# Side-chain swaps in a minibinder for scytalone dehydratase

The target is scytalone dehydratase from Aspergillaceae.

Target sequence: MSQSPPLQCQNTLFDWAESIDSKSWSQLHSLFAAKISVDYGSLGGVDNNNLSTPEAFVASCANPDKLGNPEISTQHLIGACRWEEVSEKKWSVSFQIRVAHWRSREGGEVLNVNGYGLNTMEFELFEEGWKIVSIKIRGRMMEGDIAALLGA

Starting binder: MSSAEKQEFLKNNYLRISDEIREEFEEEGLSNKEVREKTIERMLEKGLLTEGEIPLLELILKLAPYIFA

Co-folded model of the target and the binder:
Amino acid sequence: MSQSPPLQCQNTLFDWAESIDSKSWSQLHSLFAAKISVDYGSLGGVDNNNLSTPEAFVASCANPDKLGNPEISTQHLIGACRWEEVSEKKWSVSFQIRVAHWRSREGGEVLNVNGYGLNTMEFELFEEGWKIVSIKIRGRMMEGDIAALLGA
Amino acid sequence: MSSAEKQEFLKNNYLRISDEIREEFEEEGLSNKEVREKTIERMLEKGLLTEGEIPLLELILKLAPYIFA
């Protein structure tokens, strides 16, 4: 039997994607608890899995040589979601995601990169409301020249 | 094989094999680093990656978090 998640959790998931796509970094920061876990699985360099604060995650996204570059547009398209109540004050969602990235270059060429994945996000209820406490990312496929998109 | 085709080949084989490694070693509970190391080793053994291509794969993996954020 499926359970209905708190509306605030559903809105927070939407806002997570929209904040990144609109480059609204202060809004993105506000969605997180003070201590978090972001796990890129085997994709994250030699780095130890520890974007443990919203400041670190937002700085990673907002890097002007990466997604903070205004020439790079994104769409975090969230697909089917499976919500689970973990406890009275904790919910989890596993969701299919496709993140489109594009960039126009001089001469009219449009660079396109897509990531396809299955993410898990966890929310906990604090005095100020539901906040993201963890994101686990499982990449399934990547399309396009990532280095060219990012200017590398 | 073009440079773009090589990148597609490496990154998607890495993703597939890393999933296989996690399933194969599920009981051991490998860390993400251990999965990556075993995945690269397995790709080398299978001829899906050459020593000279390791820097390209490492660049892809360094940049991939930005694509999956």

Every structure and outcome here is a model's prediction, plausible but unconfirmed by measurement.

## Y66W and A69T

Binder Y66 rests against target K66, while binder A69 only grazes a pocket that includes target Y40, F57 and H76. Is the Y66W/A69T variant predicted to be a stronger binder?

Result: No, much weaker, so the starting binder remains the working design. W66 adds target L67, H101 and L150, and T69 meets F57 and hydrogen-bonds to H76 through its own backbone. Contacts slip at binder L15, V35 and L63, perhaps because the bulkier pair shifts the fit.

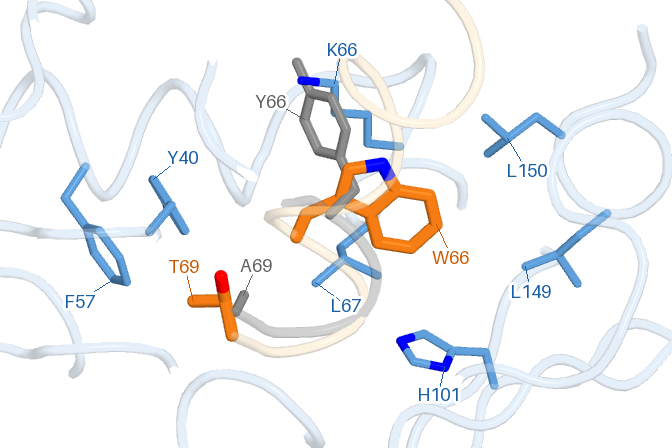
Y66W and A69T near target Y40, F57, K66 and H101, with old side chains gray, new ones orange and target residues blue. Only one of the repeated predictions is pictured each time, with dashes for its possible hydrogen bonds; the text counts only contacts that most of the models share.

## L59I and A69N

Binder L59 brushes target A147, and A69 sits loosely in its pocket. Which direction does predicted binding move with L59I and A69N?

Result: Upward, and this becomes the working design. I59 makes no lasting contact. N69 hydrogen-bonds to target Y40 and S60, nestles against F57 and C61, and bonds to H76 through its own backbone. An amide probably suits this partly polar pocket, though neither swap is tried alone.

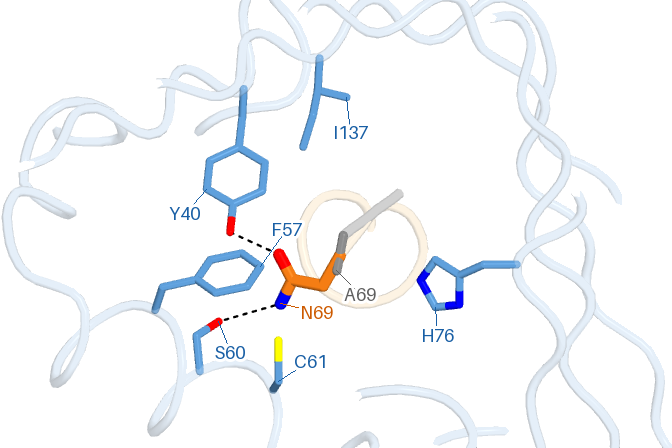
A69N among target Y40, F57, S60, C61 and H76.

## L61M and I67V

Binder L61 skims target L43. Binder I67 lies against target H101, V113, M142 and I146, its backbone hydrogen-bonded to H101. Do L61M and I67V compromise predicted recognition of the target?

Result: Yes, severely, and both are dropped. M61 reaches L43 and M142, while V67 keeps the backbone bond but loses M142. Valine, a carbon shorter, may underfill this largely hydrophobic site.

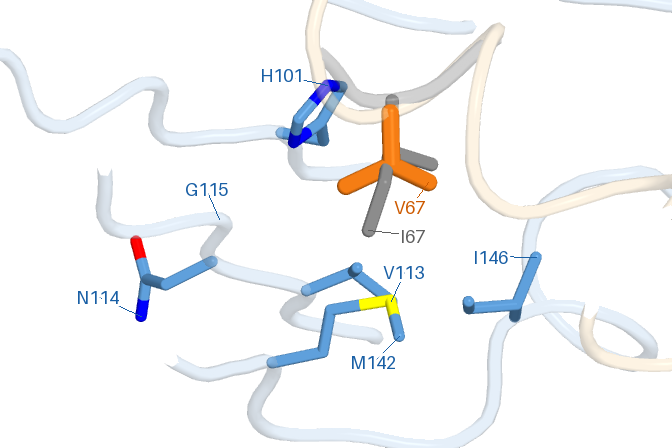
I67V beside target H101, V113, M142 and I146.

## N32H and I67V

Binder N32 hydrogen-bonds to target D39 and touches G41, while I67 occupies the site beside target H101. Are N32H and I67V expected to strengthen or weaken the complex?

Result: They weaken it greatly, and the working design stands. H32 touches target G41 and N49 but gives up the D39 bond, and V67 again loses M142. The recurring valine is suspect, although the lost hydrogen bond could also matter.

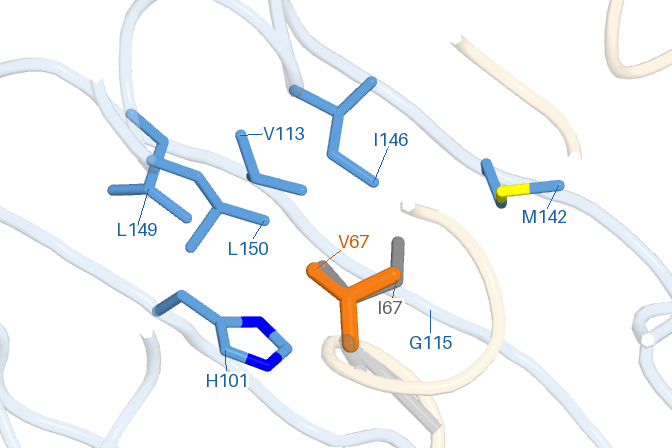
I67V with target H101, V113, M142, I146 and L150.

## L15N and N69E

Binder L15 covers target L43 and the strand from G139 to M142, and N69 bonds to target Y40 and S60. What is the predicted binding consequence of L15N and N69E?

Result: Decline. It is a large one, and neither swap stays. N15 hardly reaches the strand, while E69 keeps the hydrogen bonds but loses F57. Giving up hydrophobic cover and putting a charge in a pocket could both be costly.

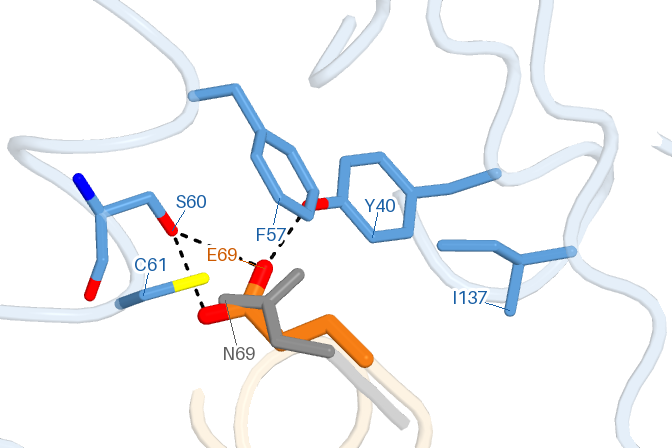
N69E among target Y40, F57, S60 and C61.

## L63W and I67N

Binder L63 leans on target I146, A147 and L150, near I67 and its partners V113 and M142 on the target. Is the L63W/I67N variant a stronger binder in the model?

Result: No, far weaker, and it is set aside. The model cannot place it reliably, so its contacts are unknown. Tryptophan may crowd the target helix, and asparagine is probably a poor match for nonpolar neighbors.

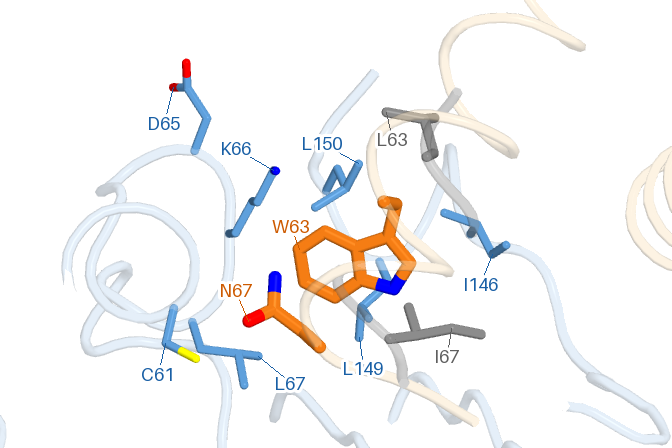
L63W and I67N with target K66, L67, I146 and L150.

## Y14N and S18N

Binder Y14 lies against target S42 and hydrogen-bonds to its backbone, and binder S18 also bonds to S42. Which way does computed binding move with Y14N and S18N?

Result: Sharply downward, leaving the working design unchanged. No dependable binding position emerges. Asparagine can form hydrogen bonds, but it lacks tyrosine's reach and broad ring, which may be needed at this loop.

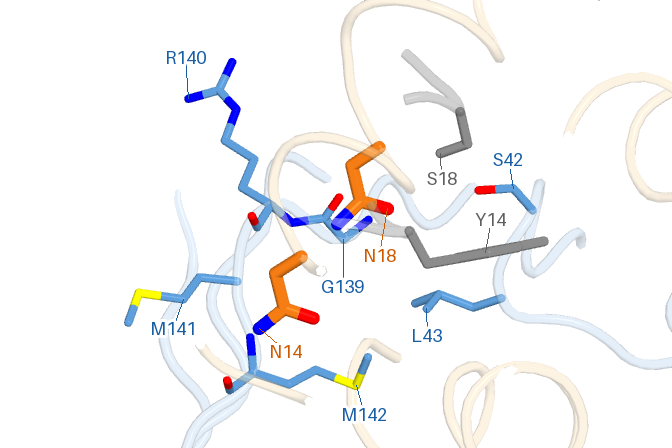
Y14N and S18N laid onto the earlier design's pose, near target S42 and L43.

## E8V and F68S

Binder E8 touches target E143 and bonds to the G144 backbone. Binder F68 sits among target L43, G115, Y116, I137, G139 and M142. Do E8V and F68S compromise recognition in the model?

Result: Yes, badly, so neither is kept. The docking is too uncertain to read contacts from. Valine's side chain cannot hydrogen-bond, and serine would likely leave the phenyl ring's space empty.

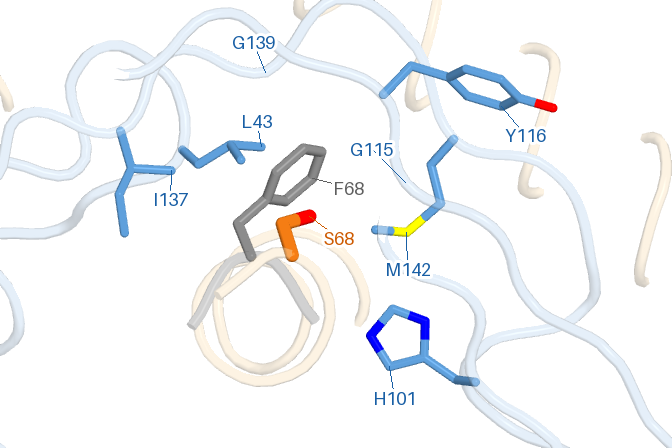
F68S amid target L43, G115, Y116, I137 and M142.

## R22H and I67L

Binder R22 lies near target R138, another positive charge, and I67 contacts target H101, V113, M142 and I146. Do R22H and I67L strengthen or weaken the predicted complex?

Result: They weaken it markedly and are discarded. H22 has no persistent partner, and L67 retains all of isoleucine's. The contacts do not explain this outcome.

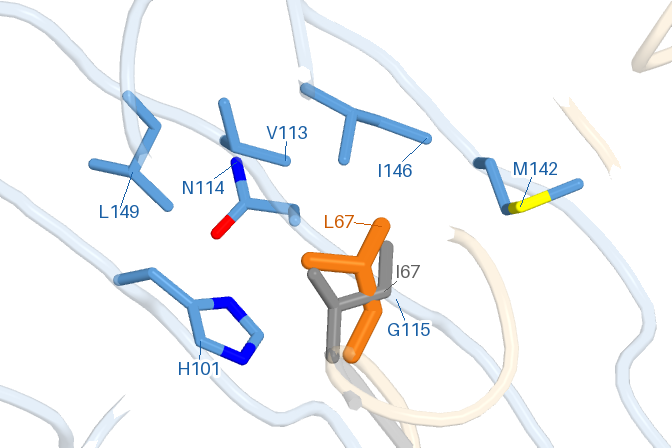
I67L beside target H101, V113, M142 and I146.

## Y14Q and F68V

Binder Y14 holds target S42, while F68 spans the hollow between target L43 and the strands carrying G115 and G139. What verdict describes the expected effect of Y14Q and F68V on binding?

Result: Decline. The working design stays. Q14 only brushes target S42 to G44, and V68 retains just L43. Valine is hydrophobic but apparently too small, and glutamine does not reproduce tyrosine's hold.

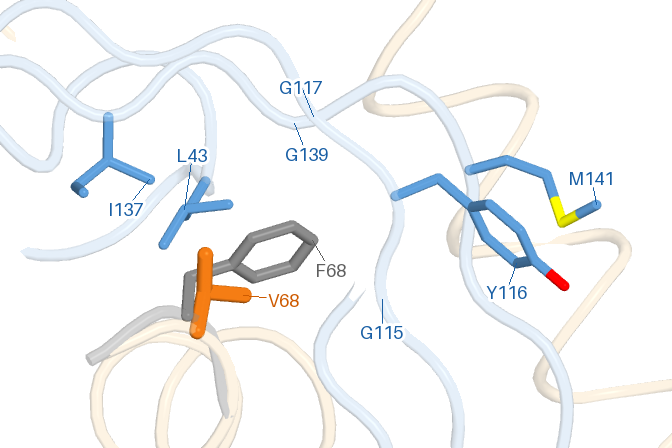
F68V with target L43, G115, Y116, I137 and G139.

## L15I and Y66F

Binder L15 covers target L43 and G139 through M142, and binder Y66 meets target K66. Is the L15I/Y66F variant computed to bind more strongly?

Result: No, much more weakly, and it is not carried forward. I15 loses M142, while F66 adds target S60. Farther away, binder D19 loses its salt bridge to target R138, and binder N32 its bond to target D39. These modest swaps may therefore cost binding by shifting the wider interface.

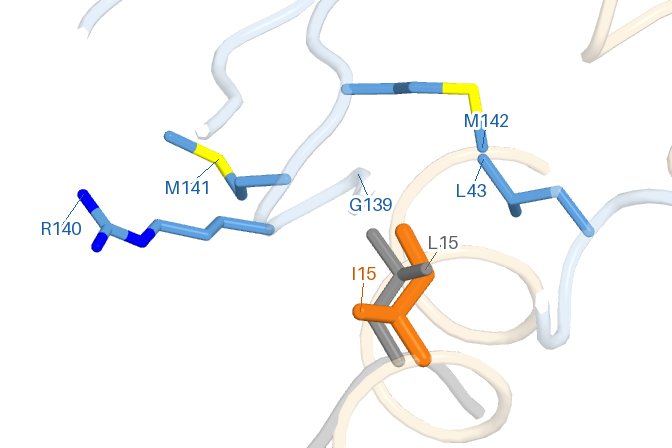
L15I against target L43 and G139 through M142.

## E8Y and P65G

Binder E8 bonds to the backbone of target G144, and binder P65 rests on target Y40 and L43. Where does predicted binding go with E8Y and P65G?

Result: Steeply downward, so both swaps are left behind. Y8 and G65 make only glancing contact, and binder N69 loses its bonds to target Y40 and S60. Glycine's flexibility may loosen the binder's tail, while tyrosine does not replace glutamate's hydrogen bond.

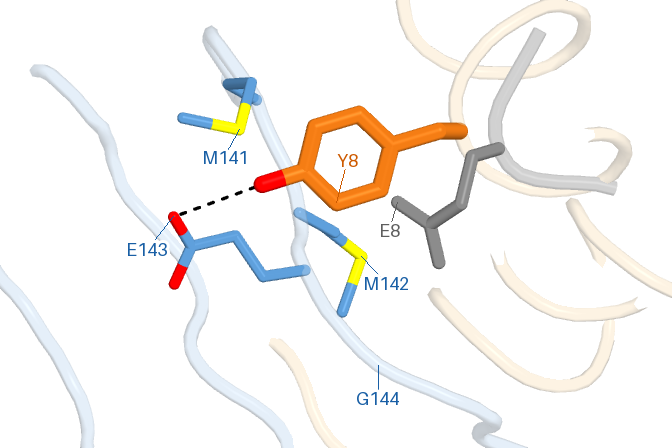
E8Y near target M141, M142, E143 and G144.

## L61T and Y66F

Binder L61 has only fleeting contact with target L43, and binder Y66 lies against target K66. Are L61T and Y66F predicted to compromise recognition?

Result: Yes, heavily, and the working design is unchanged. The model finds no convincing placement. Threonine may unsettle the binder's third helix, but Y66F also appears in an earlier large decline, so the cause stays open.

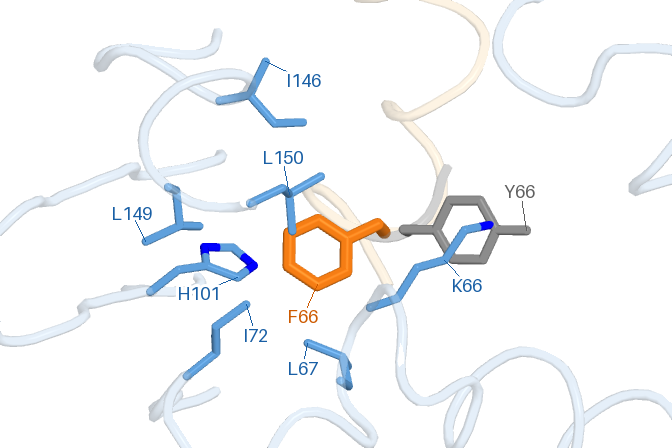
Y66F near target K66, L67, H101 and L150.

## K11R and Y66M

Binder K11 touches target M142 and E143 and bonds to the G144 backbone, while binder Y66 contacts target K66. Do K11R and Y66M strengthen or weaken the modelled complex?

Result: They weaken it substantially, and neither is retained. R11 keeps the G144 bond but loses E143, and binder E8 loses its own bond to G144. M66 adds target L67 and L150, as tryptophan did, again without a net benefit. Tyrosine may simply fit better, though no variant isolates it.

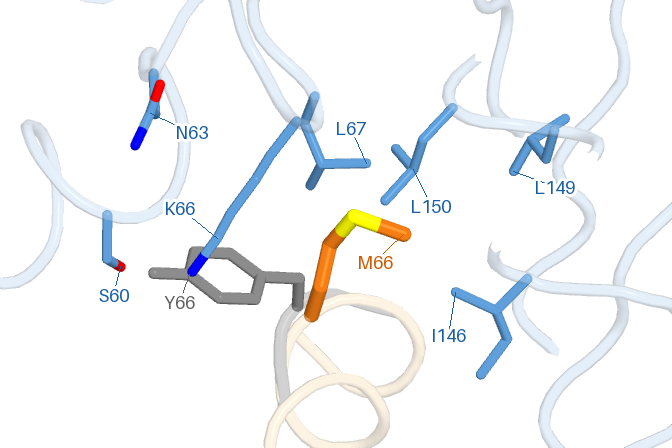
Y66M near target K66, L67 and L150.

## D19K and R36H

Binder D19 forms a salt bridge with target R138, and binder R36 bonds to the backbone of target G44. What do D19K and R36H mean for predicted binding?

Result: Decline. Both are dropped. K19 finds no stable partner, and H36 trades the hydrogen bond for contact with target G45 and V46. Reversing the charge beside R138 plausibly turns attraction into repulsion.

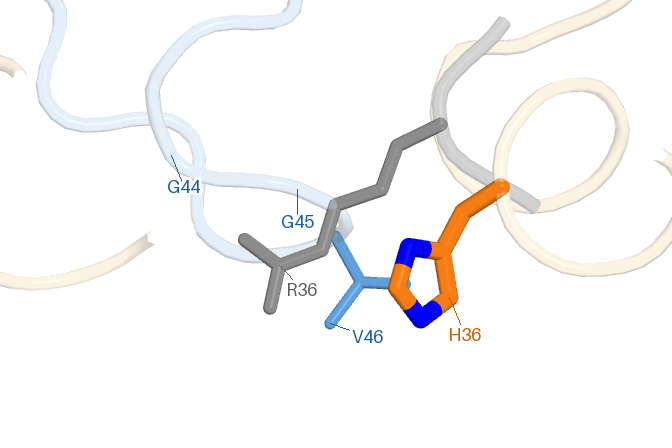
R36H beside target G44, G45 and V46.

## K11M and P65K

Binder K11 meets target M142, E143 and G144, and P65 sits on target Y40 and L43. Is the K11M/P65K variant expected to be a stronger binder?

Result: Yes, stronger, and it becomes the working design. M11 keeps only M142 and K65 only Y40, while binder S3, A4 and Q7 engage target D145. Methionine may suit its nonpolar neighbor, and lysine may favor the helix more than proline does. D145 contacts also appear in weaker variants, however, so they alone cannot explain the gain.

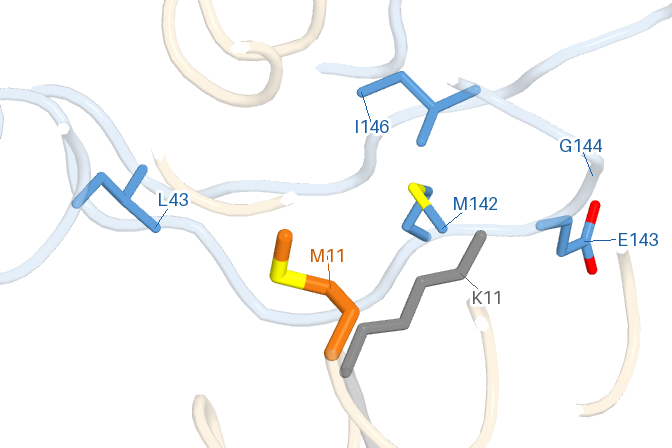
K11M near target L43, M142, E143 and G144.

## What this target wants from a binder

The best design carries K11M, L59I, P65K and A69N, and is predicted to bind far better than the start, with a confidently modelled interface.

Final binder: MSSAEKQEFLMNNYLRISDEIREEFEEEGLSNKEVREKTIERMLEKGLLTEGEIPLLEIILKLAKYIFN

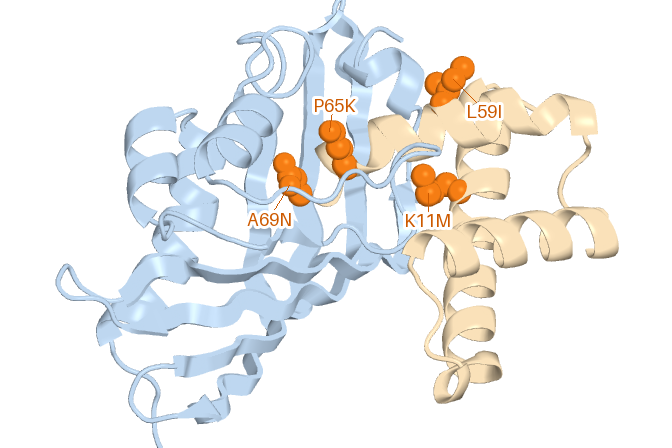
The whole final complex, with the target pale blue, the binder pale orange and side chains that differ from the start as orange spheres.

Because the swaps come in pairs, individual preferences remain inferences. At the binder's tail, the predictions favor isoleucine at 67 against target H101, V113 and I146, a large aromatic ring at 68 between target L43 and G115, and a neutral amide at 69 bonding to target Y40. Just before these, they favor leucine at 63 against the target helix around I146, lysine at 65 and tyrosine at 66.

On the binder's first helix, they favor hydrophobic M11 and L15 along the target strand from G139 to M142. Polar anchors complete the interface: binder E8 to target G144, Y14 to target S42, D19 to target R138 and, from the second helix, N32 to target D39.

The predictions argue against shrinking binder residues 14, 67 or 68, making 15 polar, placing glycine at 65 or putting a positive charge at 19. They also discourage replacing binder Y66 or I67 just because a substitute keeps or adds contacts.